Antibody Design Against TraR

The target is the conjugal transfer protein TraR from Gammaproteobacteria, possibly a single domain of it: MNEQLKQQLHLQLQQMLESLLAQIAAQTSDVQVVELDQSRLGRLSRIDALQGQQMELETARRKQHQLQVIEGALLRINSDEYGSCFVCGEDIDLNRLMFDPTVTRCINCS

The starting antibody Fv, numbered sequentially along each chain, is: VH: QVQLVQSGAEVKKPGSSVKVSCKASGYTFDQYNIHWVRQAPGQGLEWMGWIPELEGGDQYNEKFKGRVTITADKSTSTAYMELSSLRSEDTAVYYCARNRKGMGYWGQGTTVTVSS VL: DIQMTQSPSSLSASVGDRVTITCKASQNAKNFHAWYQQKPGKAPKSLISSSKKSQSGVPSRFSGSGSGTDFTLTISSLQPEDFATYFCQQIYSGTLTFGQGTKVEIK

Modelled complex:
Amino acid sequence: MNEQLKQQLHLQLQQMLESLLAQIAAQTSDVQVVELDQSRLGRLSRIDALQGQQMELETARRKQHQLQVIEGALLRINSDEYGSCFVCGEDIDLNRLMFDPTVTRCINCS
Amino acid sequence: QVQLVQSGAEVKKPGSSVKVSCKASGYTFDQYNIHWVRQAPGQGLEWMGWIPELEGGDQYNEKFKGRVTITADKSTSTAYMELSSLRSEDTAVYYCARNRKGMGYWGQGTTVTVSS
Amino acid sequence: DIQMTQSPSSLSASVGDRVTITCKASQNAKNFHAWYQQKPGKAPKSLISSSKKSQSGVPSRFSGSGSGTDFTLTISSLQPEDFATYFCQQIYSGTLTFGQGTKVEIK
């Protein structure tokens, strides 16, 4: 992989990281607003708020997983190990990396 | 330089469990691409599975699914393989190997003997 | 599951001989193959990856070829340090499978 392409993918990963951190920050604000409203709405609204809270928690878990995936790719792109399949060890096709720079498996091991 | 250093030999009774460690050094440990391979006496190599930390999902050989657990501790750069419900046919040398552009880096092996 | 048949299971040869080891997969491995050398009491050593990339320090006398289900390791002129057991490896649907091994012995 040439250095120019590697720099392009590095920038893409940084942009993905920034976007995800902004989403996490926005989600934290929304959870606080929902908690304030519970005291005014009664039992049925409390059940709806609890269901909404479970969906927010699951969304937060998915975003934390995505964060780990992006951070892992950023560590690898700063080393000689970027673009190697975690299963077979062969080079991952460049088109796959250009589409998703966090991918860790080649097409044959997906 | 890349090194994989495994825990020492073990003697186990049938029905028990064994946990083998594999400490990695000489590179940035940002990867859970350590594979486990075993070799019974006089036999060939048998792939057991690998660490899917960042991917999720099950990456074990079906032969060992339900009995094998592969984990890692990033803070100590150490991978673990645990095999439960041991039988005499589990007697083997157990290897960890780093799979980057082929399995070019192997641990020294851990002999596990299962006998009554 | 992919089944791997490595041939021969053993052979006797002299220094300077050309040695050919074959590996046949029960299903198309899409040119993913690797070859390993193992000496008694030692961990395996990678020789060749499926992209025909030799590992660092592997002599040029070792070469791999083949595609689909049939793969060959060739040692063009056998040396004293080449007496060992050789394994093929293939990957199918994310599962890694090794051949049963070929023991190369002194004649």

All structures and outcomes here are computational predictions, so each effect on binding is computed rather than measured by experiment.

Q: What happens with heavy-chain p.Gly56Tyr/p.Asn99Ser and light-chain p.Ile91Leu, in CDR-H2, H3 and L3?

A: The calculation disfavors them. Neither the start nor this variant settles into a reliable placement on TraR, so contacts cannot explain why. The start remains the incumbent.

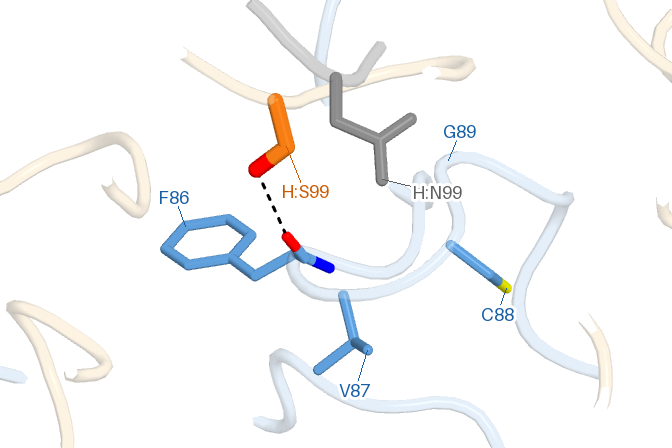
Heavy-chain p.Asn99Ser is shown with target Phe86 to Gly89, with the old side chain gray, the new one orange and the target blue. Dashes in these pictures mark polar contacts in a single prediction; a bond that most other predictions lack is treated as absent in the text.

Q: How do heavy-chain p.Asp30His (CDR-H1) and light-chain p.Ser51Leu/p.Ile91Phe (CDR-L2 and L3) fare?

A: They underperform in silico. An acid and a hydroxyl are removed and bulk is added, but the binding mode stays unresolved.

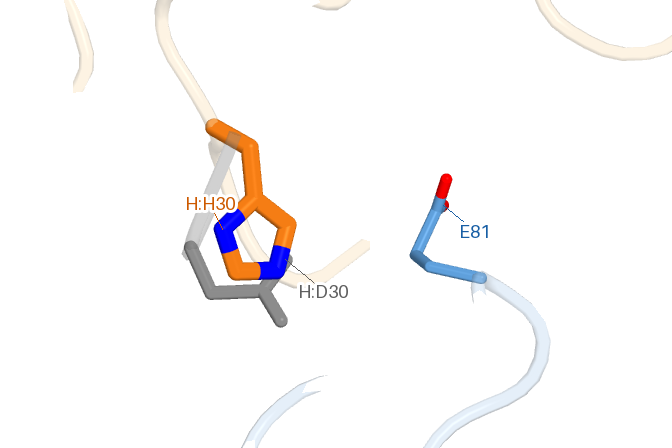
Heavy-chain p.Asp30His is shown with target Glu81, the old binder laid onto the new pose.

Q: What follows from heavy-chain p.Trp50Ile/p.Asn99His?

A: The variant is inferior by the score. CDR-H2 loses a large ring and CDR-H3 gains a smaller one, with no dependable contacts to interpret.

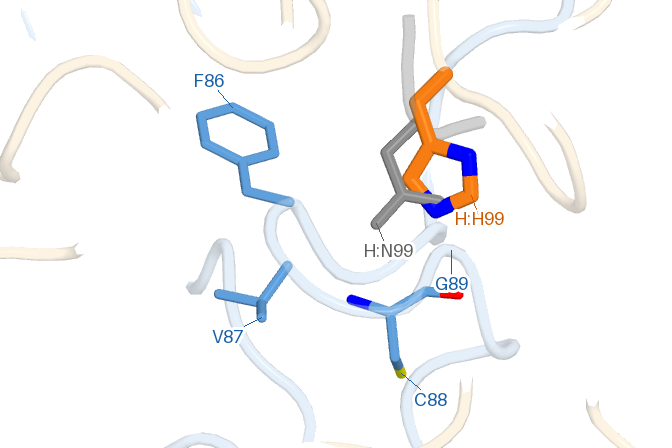
Heavy-chain p.Asn99His is shown with target Phe86 to Gly89.

Q: What is the effect of heavy-chain p.Leu54Phe/p.Lys101Pro/p.Gly102Tyr?

A: It is predicted to be deleterious. Alongside a new ring in CDR-H2, proline and the loss of glycine may constrain CDR-H3, but the uncertain pose leaves that a guess.

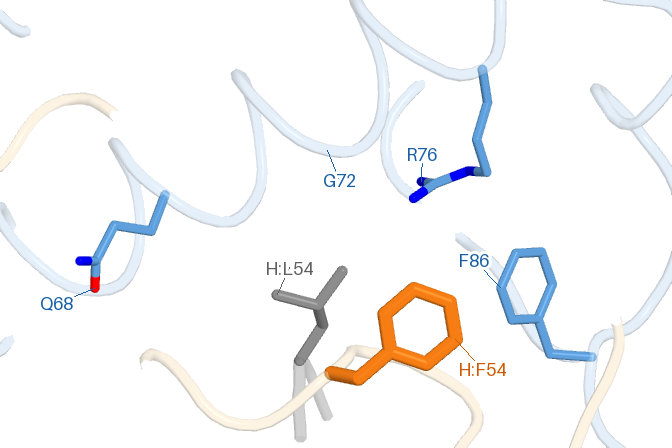
Heavy-chain p.Leu54Phe is shown with target Gln68, Gly72, Arg76 and Phe86.

Q: How do heavy-chain p.Trp50Met and light-chain p.Lys53Asn (CDR-L2) compare with the incumbent?

A: They are disfavored by the calculation. Both replacements for heavy-chain Trp50 have now appeared in poorer designs, though neither alone nor in a trustworthy pose.

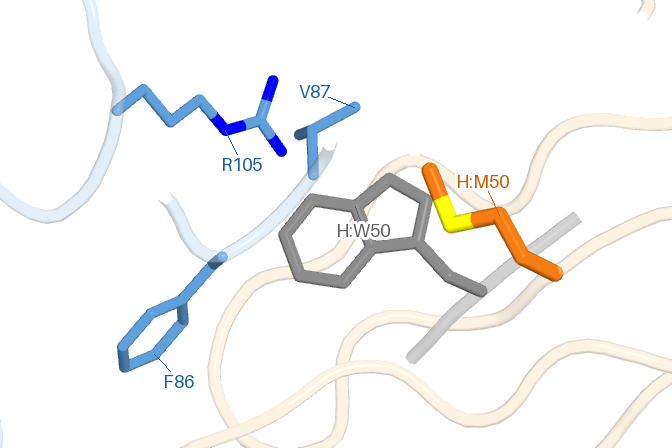
Heavy-chain p.Trp50Met is shown with target Phe86, Val87 and Arg105.

Q: What about heavy-chain p.Asn99Arg with p.Ser49Leu in the light-chain framework?

A: The pair underperforms in silico. Both side chains grow and one gains a positive charge, but where they meet TraR is unclear.

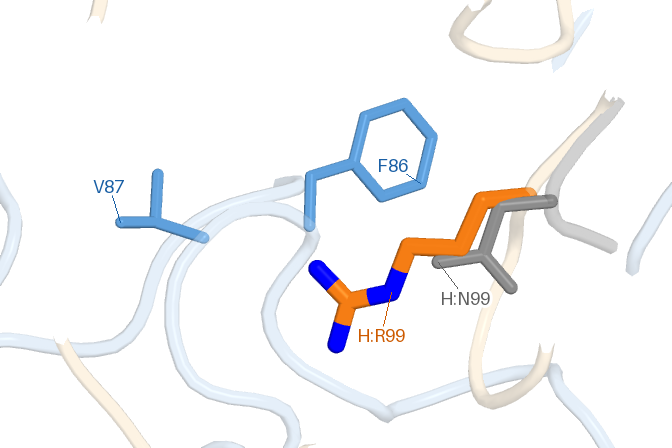
Heavy-chain p.Asn99Arg is shown with target Phe86 and Val87, the old binder laid onto the new pose.

Q: What does heavy-chain p.Asp30Pro/p.Asn99Ser/p.Gly102Ala do?

A: The score rates it inferior. Proline and alanine narrow the backbone's options in CDR-H1 and H3, and the placement remains too doubtful to suggest a cause.

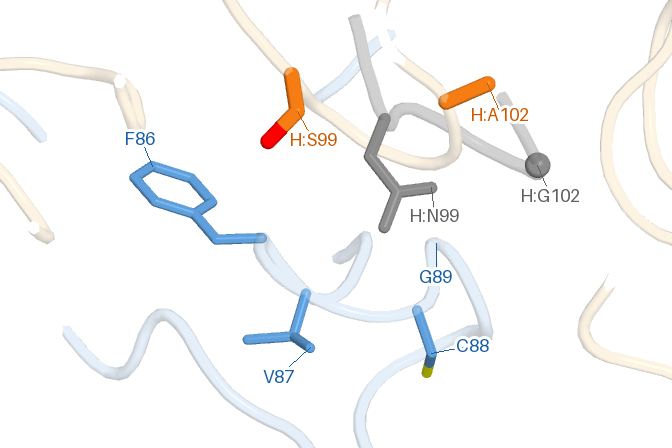
Heavy-chain p.Asn99Ser/p.Gly102Ala is shown with target Phe86 to Gly89.

Q: How does heavy-chain p.Asp30Lys/p.Gly56Gln fare?

A: It is predicted to be neutral. A charge reversal in CDR-H1 and an added amide in CDR-H2 leave the pose undefined, and the start is still the incumbent.

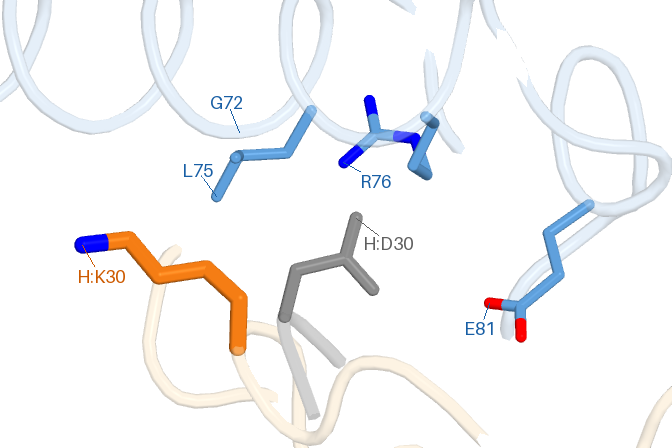
Heavy-chain p.Asp30Lys is shown with target Gly72, Leu75, Arg76 and Glu81.

Q: What results from heavy-chain p.Gln31Val/p.Pro52Tyr and light-chain p.Tyr92Val?

A: The modelled interface improves, and this becomes the incumbent. A credible pose appears, in which heavy-chain Tyr52 of CDR-H2 hydrogen bonds to target Arg76 and rests against target Phe86. Tyrosine suits such a spot, offering a hydroxyl to the helix arginine and a ring to the loop phenylalanine. The valines, in CDR-H1 and L3, make no consistent contact. Tyr52 is thus the likeliest contributor, although this step does not isolate it.

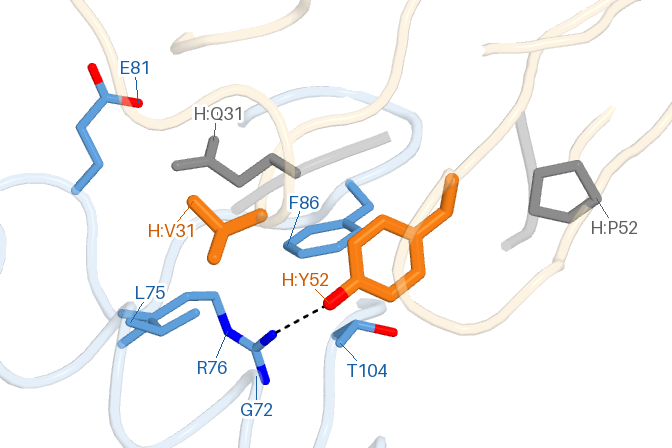
Heavy-chain p.Gln31Val/p.Pro52Tyr is shown with target Gly72, Leu75, Arg76, Glu81, Phe86 and Thr104.

Q: What is the effect of heavy-chain p.Leu54Phe/p.Gly57Thr, both in CDR-H2?

A: It outperforms the incumbent by a wide margin in silico and replaces it. Heavy-chain Leu54 reached only target Gly72, whereas Phe54 covers Gln68, Glu71, Gly72 and Leu75. Glycine probably leaves a hollow on this helix that a flat ring can fill. Heavy-chain position 57 has no lasting contact before or after.

Elsewhere, heavy-chain Tyr32 gains hydrogen bonds to the backbone of target Glu81 and Ser84 and leans on Ser84. Heavy-chain His35 loses its bond to the target Val87 backbone, and heavy-chain Asn99 its packing against target Cys88. Phe54 appeared earlier in a disfavored design, so its apparent value may depend on the changes around it.

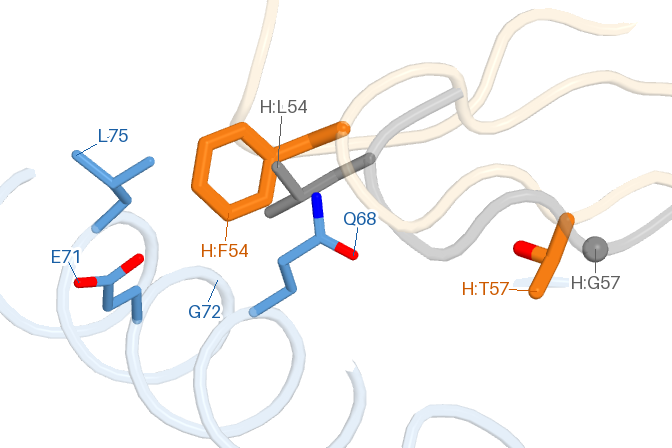
Heavy-chain p.Leu54Phe/p.Gly57Thr is shown with target Gln68, Glu71, Gly72 and Leu75.

Q: What happens with heavy-chain p.Arg100Met (CDR-H3) and light-chain p.Phe32Pro (CDR-L1)?

A: The modelled interface deteriorates sharply. Heavy-chain Arg100 formed a salt bridge with target Glu81 and a hydrogen bond to the Asp80 backbone, while uncharged methionine keeps only the packing against Glu81. Light-chain Phe32 lay against target Cys88 and Glu90, but proline merely grazes Glu90. Heavy-chain Tyr32 also loses its backbone bonds and its packing on target Ser84, and new contacts from heavy-chain Asn99 to target Phe86 do not compensate. Lost charge pairing, lost aromatic cover or both could be responsible.

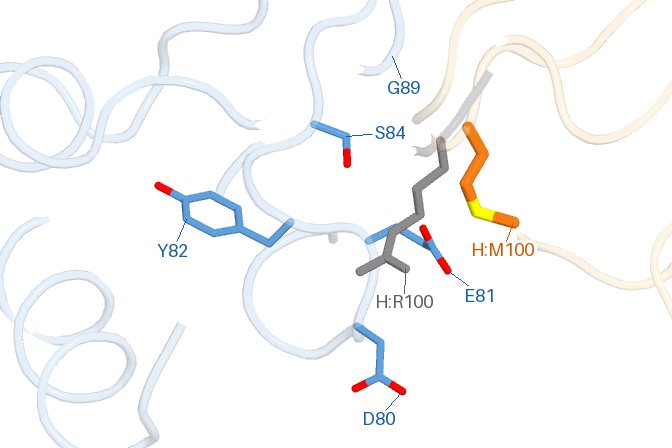
Heavy-chain p.Arg100Met is shown with target Asp80, Glu81, Tyr82, Ser84 and Gly89.

Q: How does heavy-chain p.Val31Tyr/p.Tyr32Phe, in CDR-H1, compare?

A: The calculation strongly disfavors it. In the incumbent, heavy-chain Val31 nestles against target Leu75, Arg76 and Glu81, but the larger tyrosine touches only Leu75. Heavy-chain Tyr32 contacted target Arg76, Glu81, Ser84 and Phe86 and bonded to the loop backbone. Phenylalanine, lacking the hydroxyl, retains only packing on Glu81, though heavy-chain Asn99 gains a bond to the target Phe86 backbone. This suggests that position 31 suits a compact residue and position 32 a hydrogen-bond donor, but the effects are not separated.

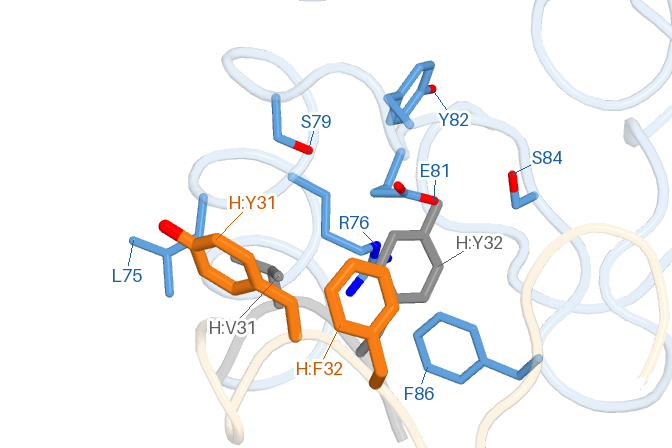
Heavy-chain p.Val31Tyr/p.Tyr32Phe is shown with target Leu75, Arg76, Glu81, Ser84 and Phe86.

Q: What does heavy-chain p.Tyr27Val/p.Asn33Glu, also in CDR-H1, do?

A: It is predicted to be highly deleterious. Heavy-chain Tyr27 only brushed target Glu81, and valine loses that touch. Heavy-chain Glu33 still meets target Phe86 but lacks the backbone hydrogen bond that Asn33 made. Heavy-chain Tyr32 again loses its backbone bonds and Ser84 packing, while heavy-chain Asn99 gains contact with target Cys88. A negative charge may sit badly against this acidic target loop, or Tyr27 may help shape CDR-H1.

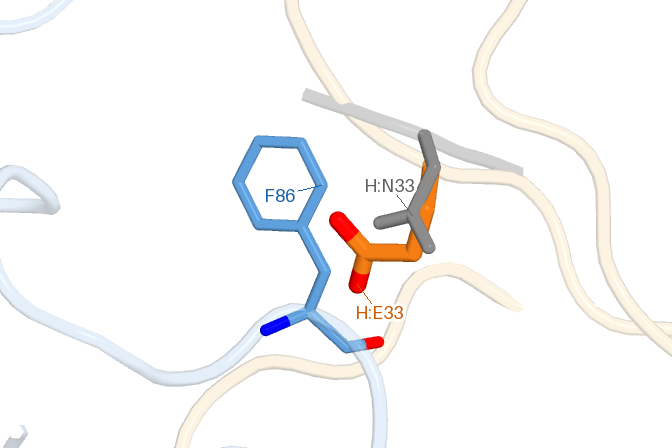
Heavy-chain p.Asn33Glu is shown with target Phe86.

Q: What follows from heavy-chain p.Tyr32Arg/p.Asn33Pro and light-chain p.Ile91Leu?

A: The variant is superior by the score and becomes the incumbent. Heavy-chain Arg32 gives up contact with target Arg76 but still lies along Glu81, Ser84 and Phe86, and its backbone hydrogen bonds go to Ser84 and Cys85 instead of Glu81 and Ser84. Like tyrosine and unlike phenylalanine, arginine has a side-chain donor, and its charge plausibly suits the acidic loop.

Heavy-chain Pro33 stays against target Phe86 without the asparagine's hydrogen bond, so that bond is evidently dispensable here. Light-chain position 91 moves from target Val87, Cys88 and Cys109 to Asn108 and Cys109, while light-chain Leu96 picks up Cys88. No single change can claim the gain.

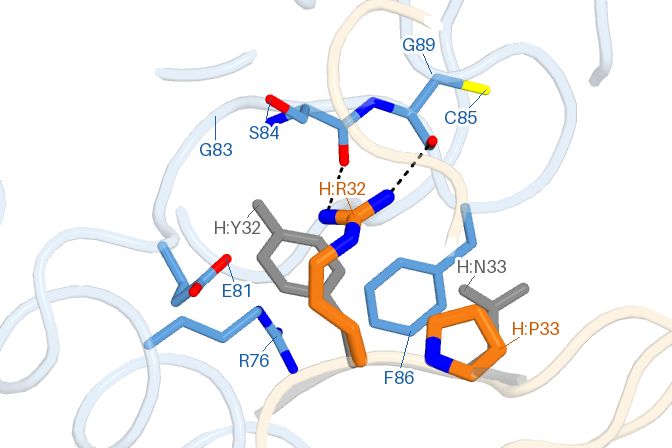
Heavy-chain p.Tyr32Arg/p.Asn33Pro is shown with target Arg76, Glu81, Ser84, Cys85 and Phe86.

Q: How do heavy-chain p.Asn99Ile and light-chain p.Gly94Asp (CDR-L3) fare?

A: They underperform in silico. Heavy-chain Asn99 hydrogen bonded to the backbone of target Val87 and Cys88, whereas isoleucine only presses against Cys88, probably leaving polar groups unpaired. Light-chain Asp94 just reaches target Ser110, where glycine had no regular contact. Packing also disappears between heavy-chain Trp50 and target Phe86, and between light-chain Leu96 and target Cys88.

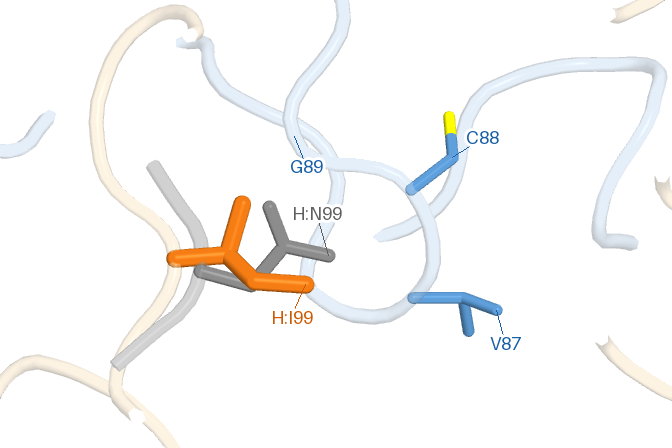
Heavy-chain p.Asn99Ile is shown with target Val87, Cys88 and Gly89.

The best design overall carries heavy-chain p.Gln31Val/p.Tyr32Arg/p.Asn33Pro/p.Pro52Tyr/p.Leu54Phe/p.Gly57Thr and light-chain p.Ile91Leu/p.Tyr92Val. It far outperforms the start in silico, with moderate confidence in its interface: VH: QVQLVQSGAEVKKPGSSVKVSCKASGYTFDVRPIHWVRQAPGQGLEWMGWIYEFEGTDQYNEKFKGRVTITADKSTSTAYMELSSLRSEDTAVYYCARNRKGMGYWGQGTTVTVSS VL: DIQMTQSPSSLSASVGDRVTITCKASQNAKNFHAWYQQKPGKAPKSLISSSKKSQSGVPSRFSGSGSGTDFTLTISSLQPEDFATYFCQQLVSGTLTFGQGTKVEIK

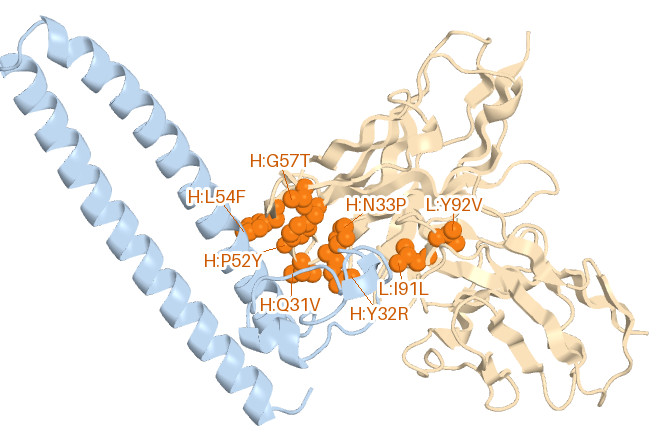
The whole final complex is shown with the target pale blue, the binder pale orange and side chains that differ from the start as orange spheres.

Against TraR's helix, the predictions favor aromatic and compact side chains: heavy-chain Phe54 over target Gly72, Tyr52 between target Arg76 and Phe86, and Val31 beside target Leu75. Heavy-chain Glu55 adds a salt bridge to Arg76.

Along the target loop, they favor positive charge and backbone hydrogen bonding. Heavy-chain Arg98 and Arg100 pair with target Glu81, and Lys101 with target Asp91, while heavy-chain Arg32, His35 and Asn99 bond to the backbone from Ser84 to Cys88. Nonpolar cover for target Phe86 to Cys88 and Cys109 comes from heavy-chain Pro33 and Trp50 and light-chain Phe32, Leu91 and Leu96.

Since every change was made alongside others, the cautions are inferences. The predictions favor avoiding nonpolar replacements at heavy-chain 32, 99 and 100, bulk at heavy-chain 31, an acid at heavy-chain 33, and loss of the ring at light-chain 32.